A glutamate on an exposed helix, with an arginine one turn away and a short strand alongside, marked the site on our target, the NH(3)-dependent NAD(+) synthetase (nadE) of Coprothermobacter proteolyticus. The binder was a nanobody of 124 residues. Every structure and outcome here was computed, and none was measured in a laboratory.

The target sequence: MNTAMEETQRIEQFLRKALVSERKHGYLIGVSGGLDSAVVLKLLVQAVGKENVLGLILPDRDTEKKSTTLARSLLEQEKVPYKVISMTPLLRHLGVYKDMPLFLLPTRGLKESIVRRFYNDYTKKLNKPVFFAQWEEPPTQLPYFYEGIAYYRIKHRVRMATLYYYAEKNDYLLVGCTNLSERLIGFYVKYGDDVCDVAPIAHLYKTEVRQLSEYLSVPEDIRNRPPSPDLIPGITDEYSLGINYETLDQILAGLEEGKTAEDLKQLFPADIVELVINQVKFTQKLEGKPYMLKRA

The starting nanobody: DVQLVESGGGLVQPGGSLRLSCAASGRIFSEYAVGWFRQAPGKEREFIGAISYSGDSTYYAVSEKGRFTISRDNSKNTLYLQMNSLRPEDTAVYYCAAEPGWYDLEDSSEYDYWGQGTLVTVSS

With each chain numbered sequentially, not by an antibody scheme, that glutamate was Glu76. In the binder's CDR2, Ser52 and Ser54 hydrogen-bonded to it, while Tyr53 lay against target Arg72 and Glu76 and bonded to the backbone of Ser73. From CDR1, Glu31 formed a salt bridge with target Lys65 and a backbone hydrogen bond to Arg72.

In CDR3, Pro100 also made a backbone hydrogen bond to Arg72 and touched target Val84. Trp102 rested on target Tyr82, pairing backbone to backbone. Tyr103 leaned on target Leu54 and Lys83 and hydrogen-bonded to Asn170, and Glu110 formed a salt bridge with Lys83. Each round mutated the best design so far, which we'll call the parent.

Round one tried I28T+A33G, which ranked far worse. Neither CDR1 residue had held a lasting contact with the target, yet the mutant could not be placed reliably. Glycine may have loosened the loop, but the contacts offered no explanation.

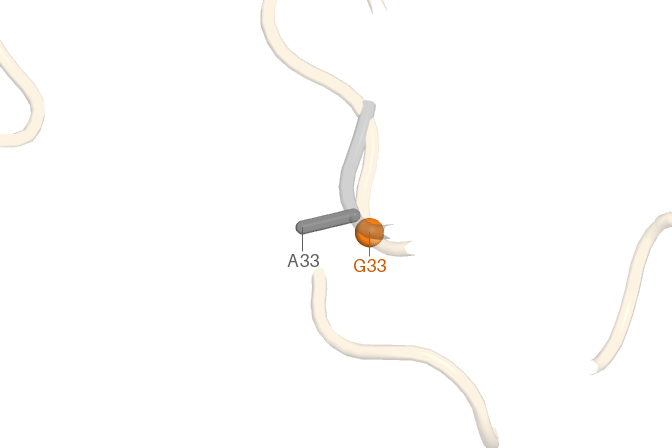
A33G, with the old binder overlaid on the new pose and no target residue near enough to draw; close-ups show old side chains in gray, new ones in orange and target residues in blue. The close-ups each come from a single predicted structure, whose polar contacts are dashed; the text goes by what most predictions agree on, which may be fewer bonds.

Round two, R27S+I28T, also ranked far worse. These binder residues had no stable partners on the target either, so the contacts left the loss of a dependable pose unexplained.

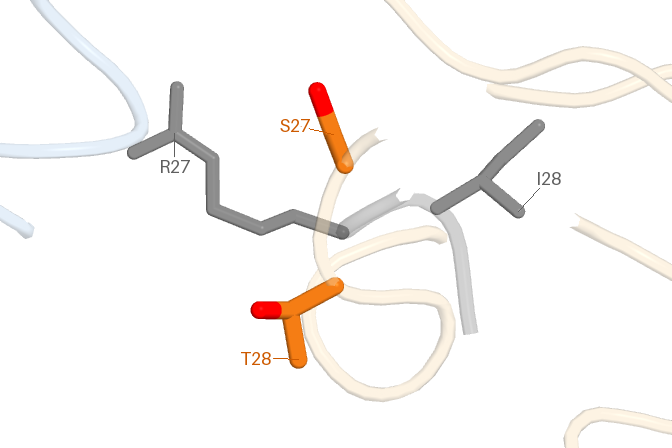
R27S+I28T, with the old binder overlaid on the new pose and no target residue in range.

In round three, Y53H+G101W ranked far worse. Binder Tyr53 had lain along the target helix, while Gly101 had only grazed target Tyr82 and Val84. Afterward, no convincing pose emerged. Histidine may have covered the helix poorly, or tryptophan may have crowded the strand.

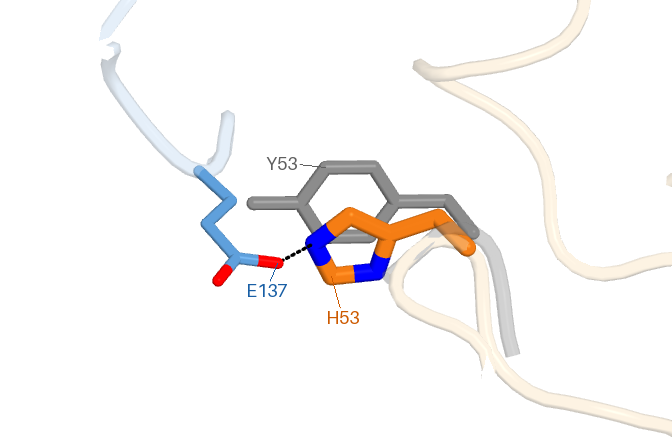
Y53H and target Glu137, with the old binder overlaid on the new pose.

Round four brought I28T+Y59D and a far worse ranking. Binder Tyr59, in CDR2, had no regular target contact, so the interface did not explain why the placement became uncertain.

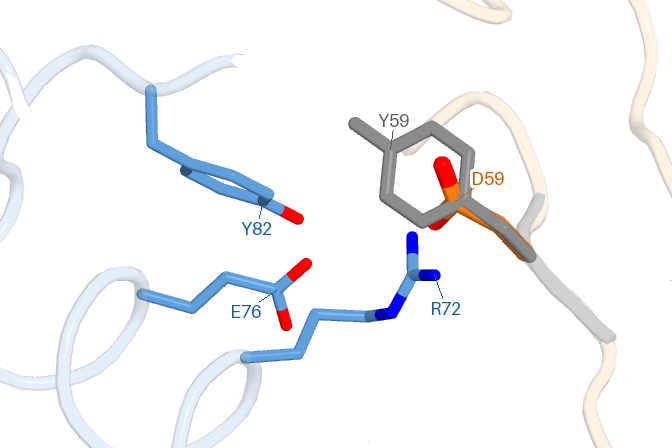
Y59D and target Arg72, Glu76 and Tyr82, with the old binder overlaid on the new pose.

Round five tested I28T+Y53F, which ranked slightly better and became the parent. Binder Thr28 stayed off the target. Phe53, lacking tyrosine's hydroxyl, gave up the hydrogen bond to target Ser73 but lay against Arg72, Ser73 and Glu76. That suggested the ring alone could serve on this helix, although neither mutation could be credited separately.

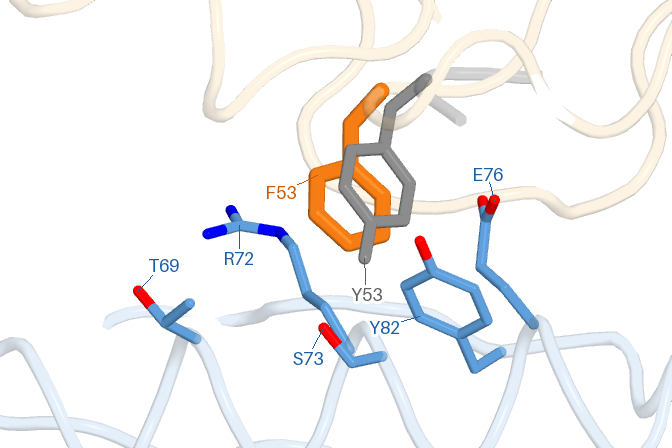
Y53F with target Thr69, Arg72, Ser73, Glu76 and Tyr82.

Round six combined S52R+F53Q+S54Y+S57E+E110W and ranked far worse. It replaced the serines bonded to target Glu76, the ring on the helix, a serine brushing target Lys79, and the glutamate paired with target Lys83. No trustworthy pose remained, plausibly because so much complementary chemistry went at once.

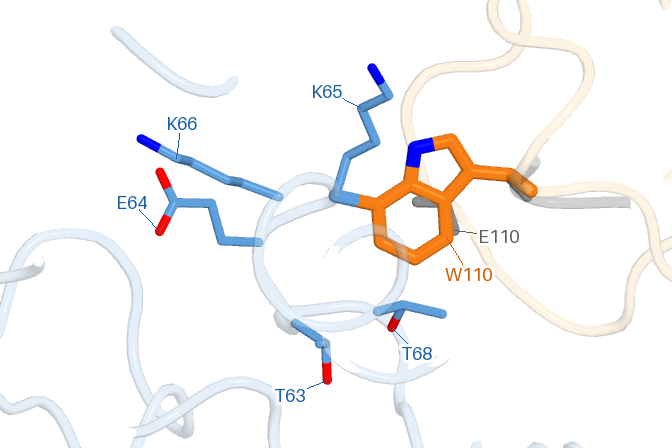
E110W and target Thr63, Glu64, Lys65, Lys66 and Thr68, with the old binder overlaid on the new pose.

With F53Y+S54T, round seven ranked far worse. In the parent, Phe53 had covered the helix and Ser54 had bonded to target Glu76, whereas the mutant had no clear placement. Threonine keeps a hydroxyl, but its extra methyl may have fitted poorly in the CDR2 turn.

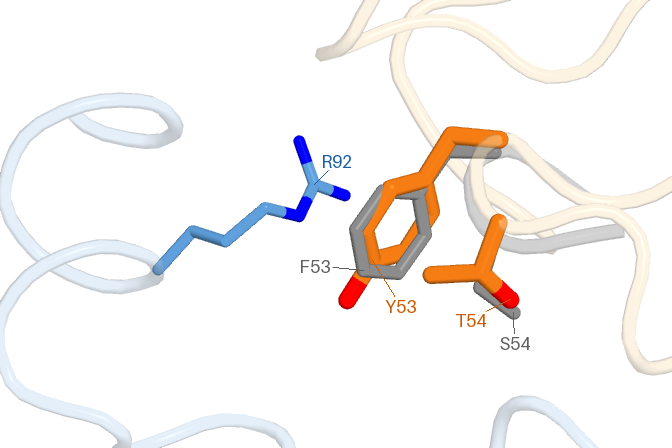
F53Y+S54T and target Arg92, with the old binder overlaid on the new pose.

Round eight, F53Y+Y103F, ranked far worse too. Binder Tyr103 had rested against target Leu54 and Lys83, and the new pose was too uncertain to read. Its hydroxyl may have mattered, but the bond to target Asn170 was already absent in the parent, so losing that bond was no explanation.

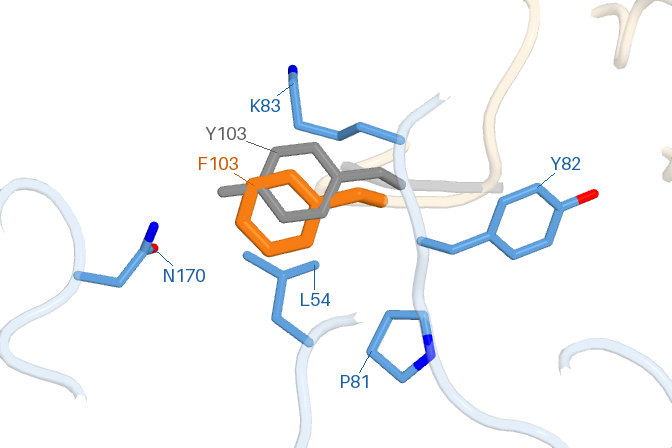
Y103F with target Leu54, Pro81, Tyr82, Lys83 and Asn170.

Round nine paired F53Y+Y59N, and the ranking was again far worse. No reliable pose formed, as with aspartate at position 59, so Tyr59 perhaps supported the binder's own structure. There was a complication, though. Every design so far that combined Thr28 with Tyr53 had fared badly, so the accompanying mutations could not be blamed with certainty.

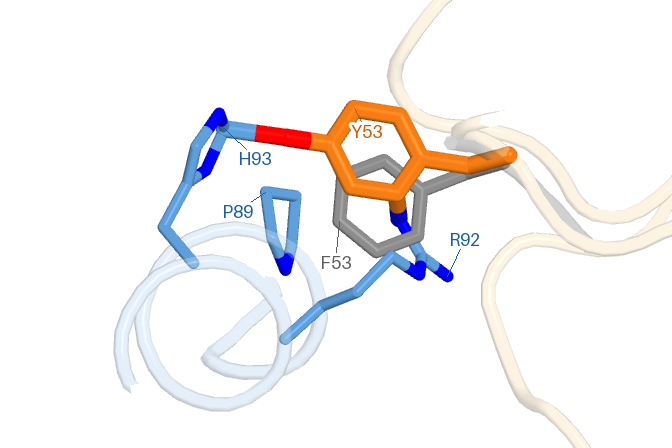
F53Y and target Pro89, Arg92 and His93, with the old binder overlaid on the new pose.

Round ten combined R27F+F53Y+E99Q+P100E+D112Q and ranked better, so all five mutations were carried forward. Binder Pro100 had offered target Arg72 a backbone hydrogen bond. Glu100 formed a salt bridge with it instead, kept touching target Val84, and added a backbone-to-backbone bond there. Proline lacks an amide hydrogen, so replacing it can let a loop pair with the edge of a strand.

Tyr53 regained its bond to target Ser73, showing that it could coexist with Thr28, while binder positions 27, 99 and 112 stayed clear of the target. Elsewhere, binder Glu31 traded its backbone bond to Arg72 for packing, and binder Asp56 now sat near the like charge of target Glu76. P100E was the most visible candidate for the gain, but no variant isolated it.

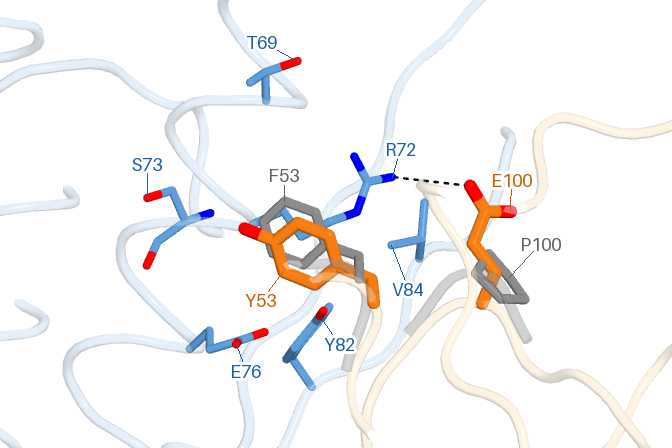
F53Y+P100E with target Thr69, Arg72, Ser73, Glu76, Tyr82 and Val84.

Round eleven made the single mutation Q112R and ranked about the same, leaving the parent in place. Neither side chain at this CDR3 position engaged the target, so the added charge had no evident partner.

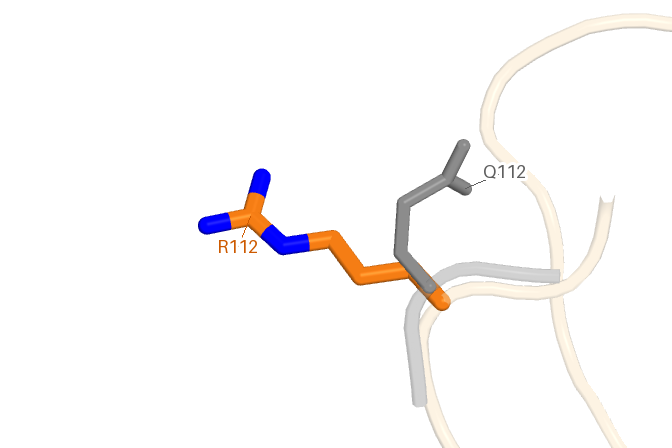
Q112R, with no target residue near enough to draw.

In round twelve, S30D+Y111F left the ranking essentially unchanged and was not kept. These binder positions, in CDR1 and CDR3, lacked lasting target contacts both before and after.

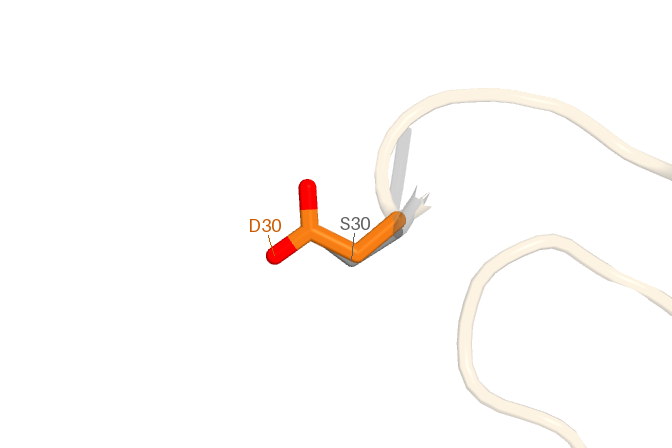
S30D, with no target residue in range.

Round thirteen, D56G+Q112K, ranked slightly better and supplied the next parent. Binder Asp56 had held a negative charge near target Glu76, whereas Gly56 merely brushed that residue, and Lys112 made no persistent contact. Relief of repulsion was a reasonable inference, since arginine at 112 had changed little, though the glycine was never tested alone. Meanwhile, binder Glu100 lost its salt bridge to Arg72 and its backbone bond to Val84, so the ranking did not rest on those alone.

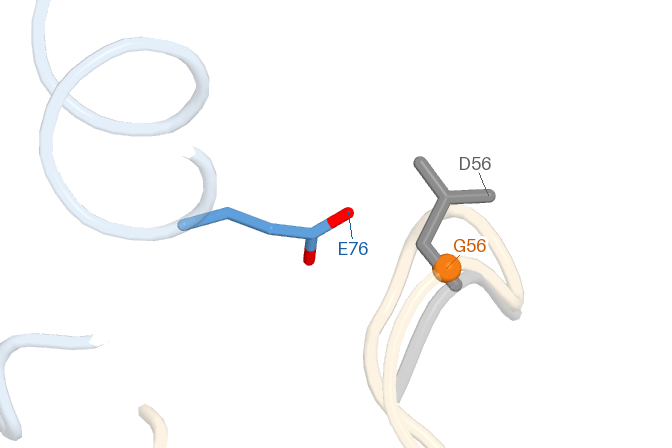
D56G with target Glu76.

Round fourteen tried S54D by itself, and it ranked far worse. Binder Ser54 had hydrogen-bonded to target Glu76, and Asp54 put a negative charge beside it instead. The neighbours suffered too, as Ser52 lost its bond to Glu76 and Tyr53 its bond to target Ser73. A new hydrogen bond from binder Ser57 to target Lys79 did not compensate. Here the mutation was isolated, and repulsion disturbing CDR2 was the likely reason.

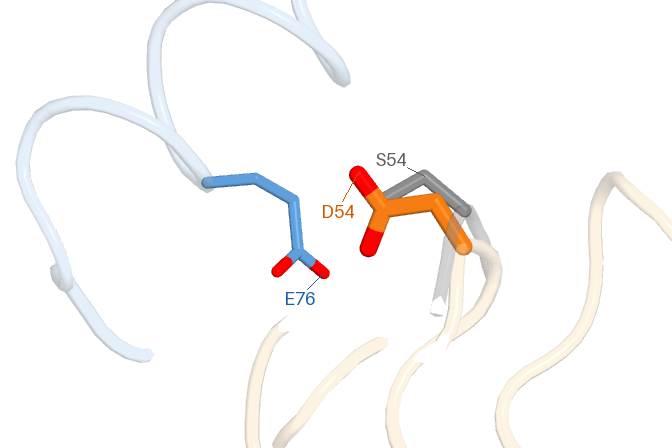
S54D with target Glu76.

Round fifteen tested G56E+Y111F+K112R, which ranked about level with the parent and was set aside. Binder Glu56 brought negative charge back near target Glu76, while Glu100 recovered its salt bridge to Arg72 and its backbone bond to Val84. Positions 111 and 112 remained off the target. The opposing effects may have cancelled, or an acid at 56 may simply have cost little.

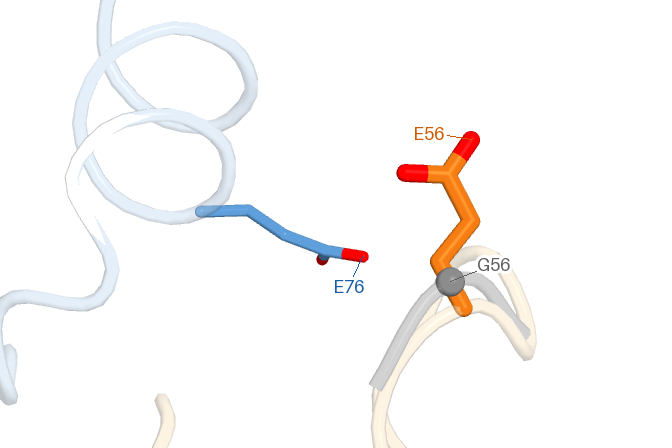
G56E with target Glu76.

The best design overall was the one from round thirteen, which differed from the start by R27F+I28T+D56G+E99Q+P100E+D112K. It ranked far better than the starting nanobody, and its interface was predicted with moderate confidence.

Its sequence: DVQLVESGGGLVQPGGSLRLSCAASGFTFSEYAVGWFRQAPGKEREFIGAISYSGGSTYYAVSEKGRFTISRDNSKNTLYLQMNSLRPEDTAVYYCAAQEGWYDLEDSSEYKYWGQGTLVTVSS

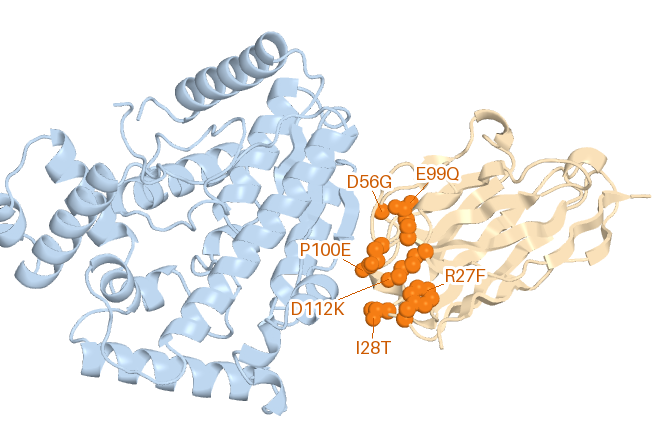
The whole final complex, with the target in pale blue, the binder in pale orange and the side chains that differ from the start as orange spheres.

So what did this target want from a binder? At the helix, the predictions favored small hydrogen-bond donors at binder positions 52 and 54, facing target Glu76, with tyrosine or phenylalanine between them. Along the strand, the best designs carried Glu100 against target Val84, Trp102 paired with target Tyr82, and Tyr103 on target Leu54 and Lys83. Binder Glu31 and Glu110 met target Lys65 and Lys83, though these contacts were retained rather than tested individually.

The clearest thing to avoid was an acid at binder position 54, while an uncharged residue at 56 was a milder and less certain preference. Designs with a bulky residue at 101, or without Tyr59 or Tyr103, ranked far worse, always alongside other mutations. Positions 30, 111 and 112 tolerated what was tried. Above all, the predictions favored acids facing the target's lysines and arginine, and small hydroxyl side chains facing its glutamate.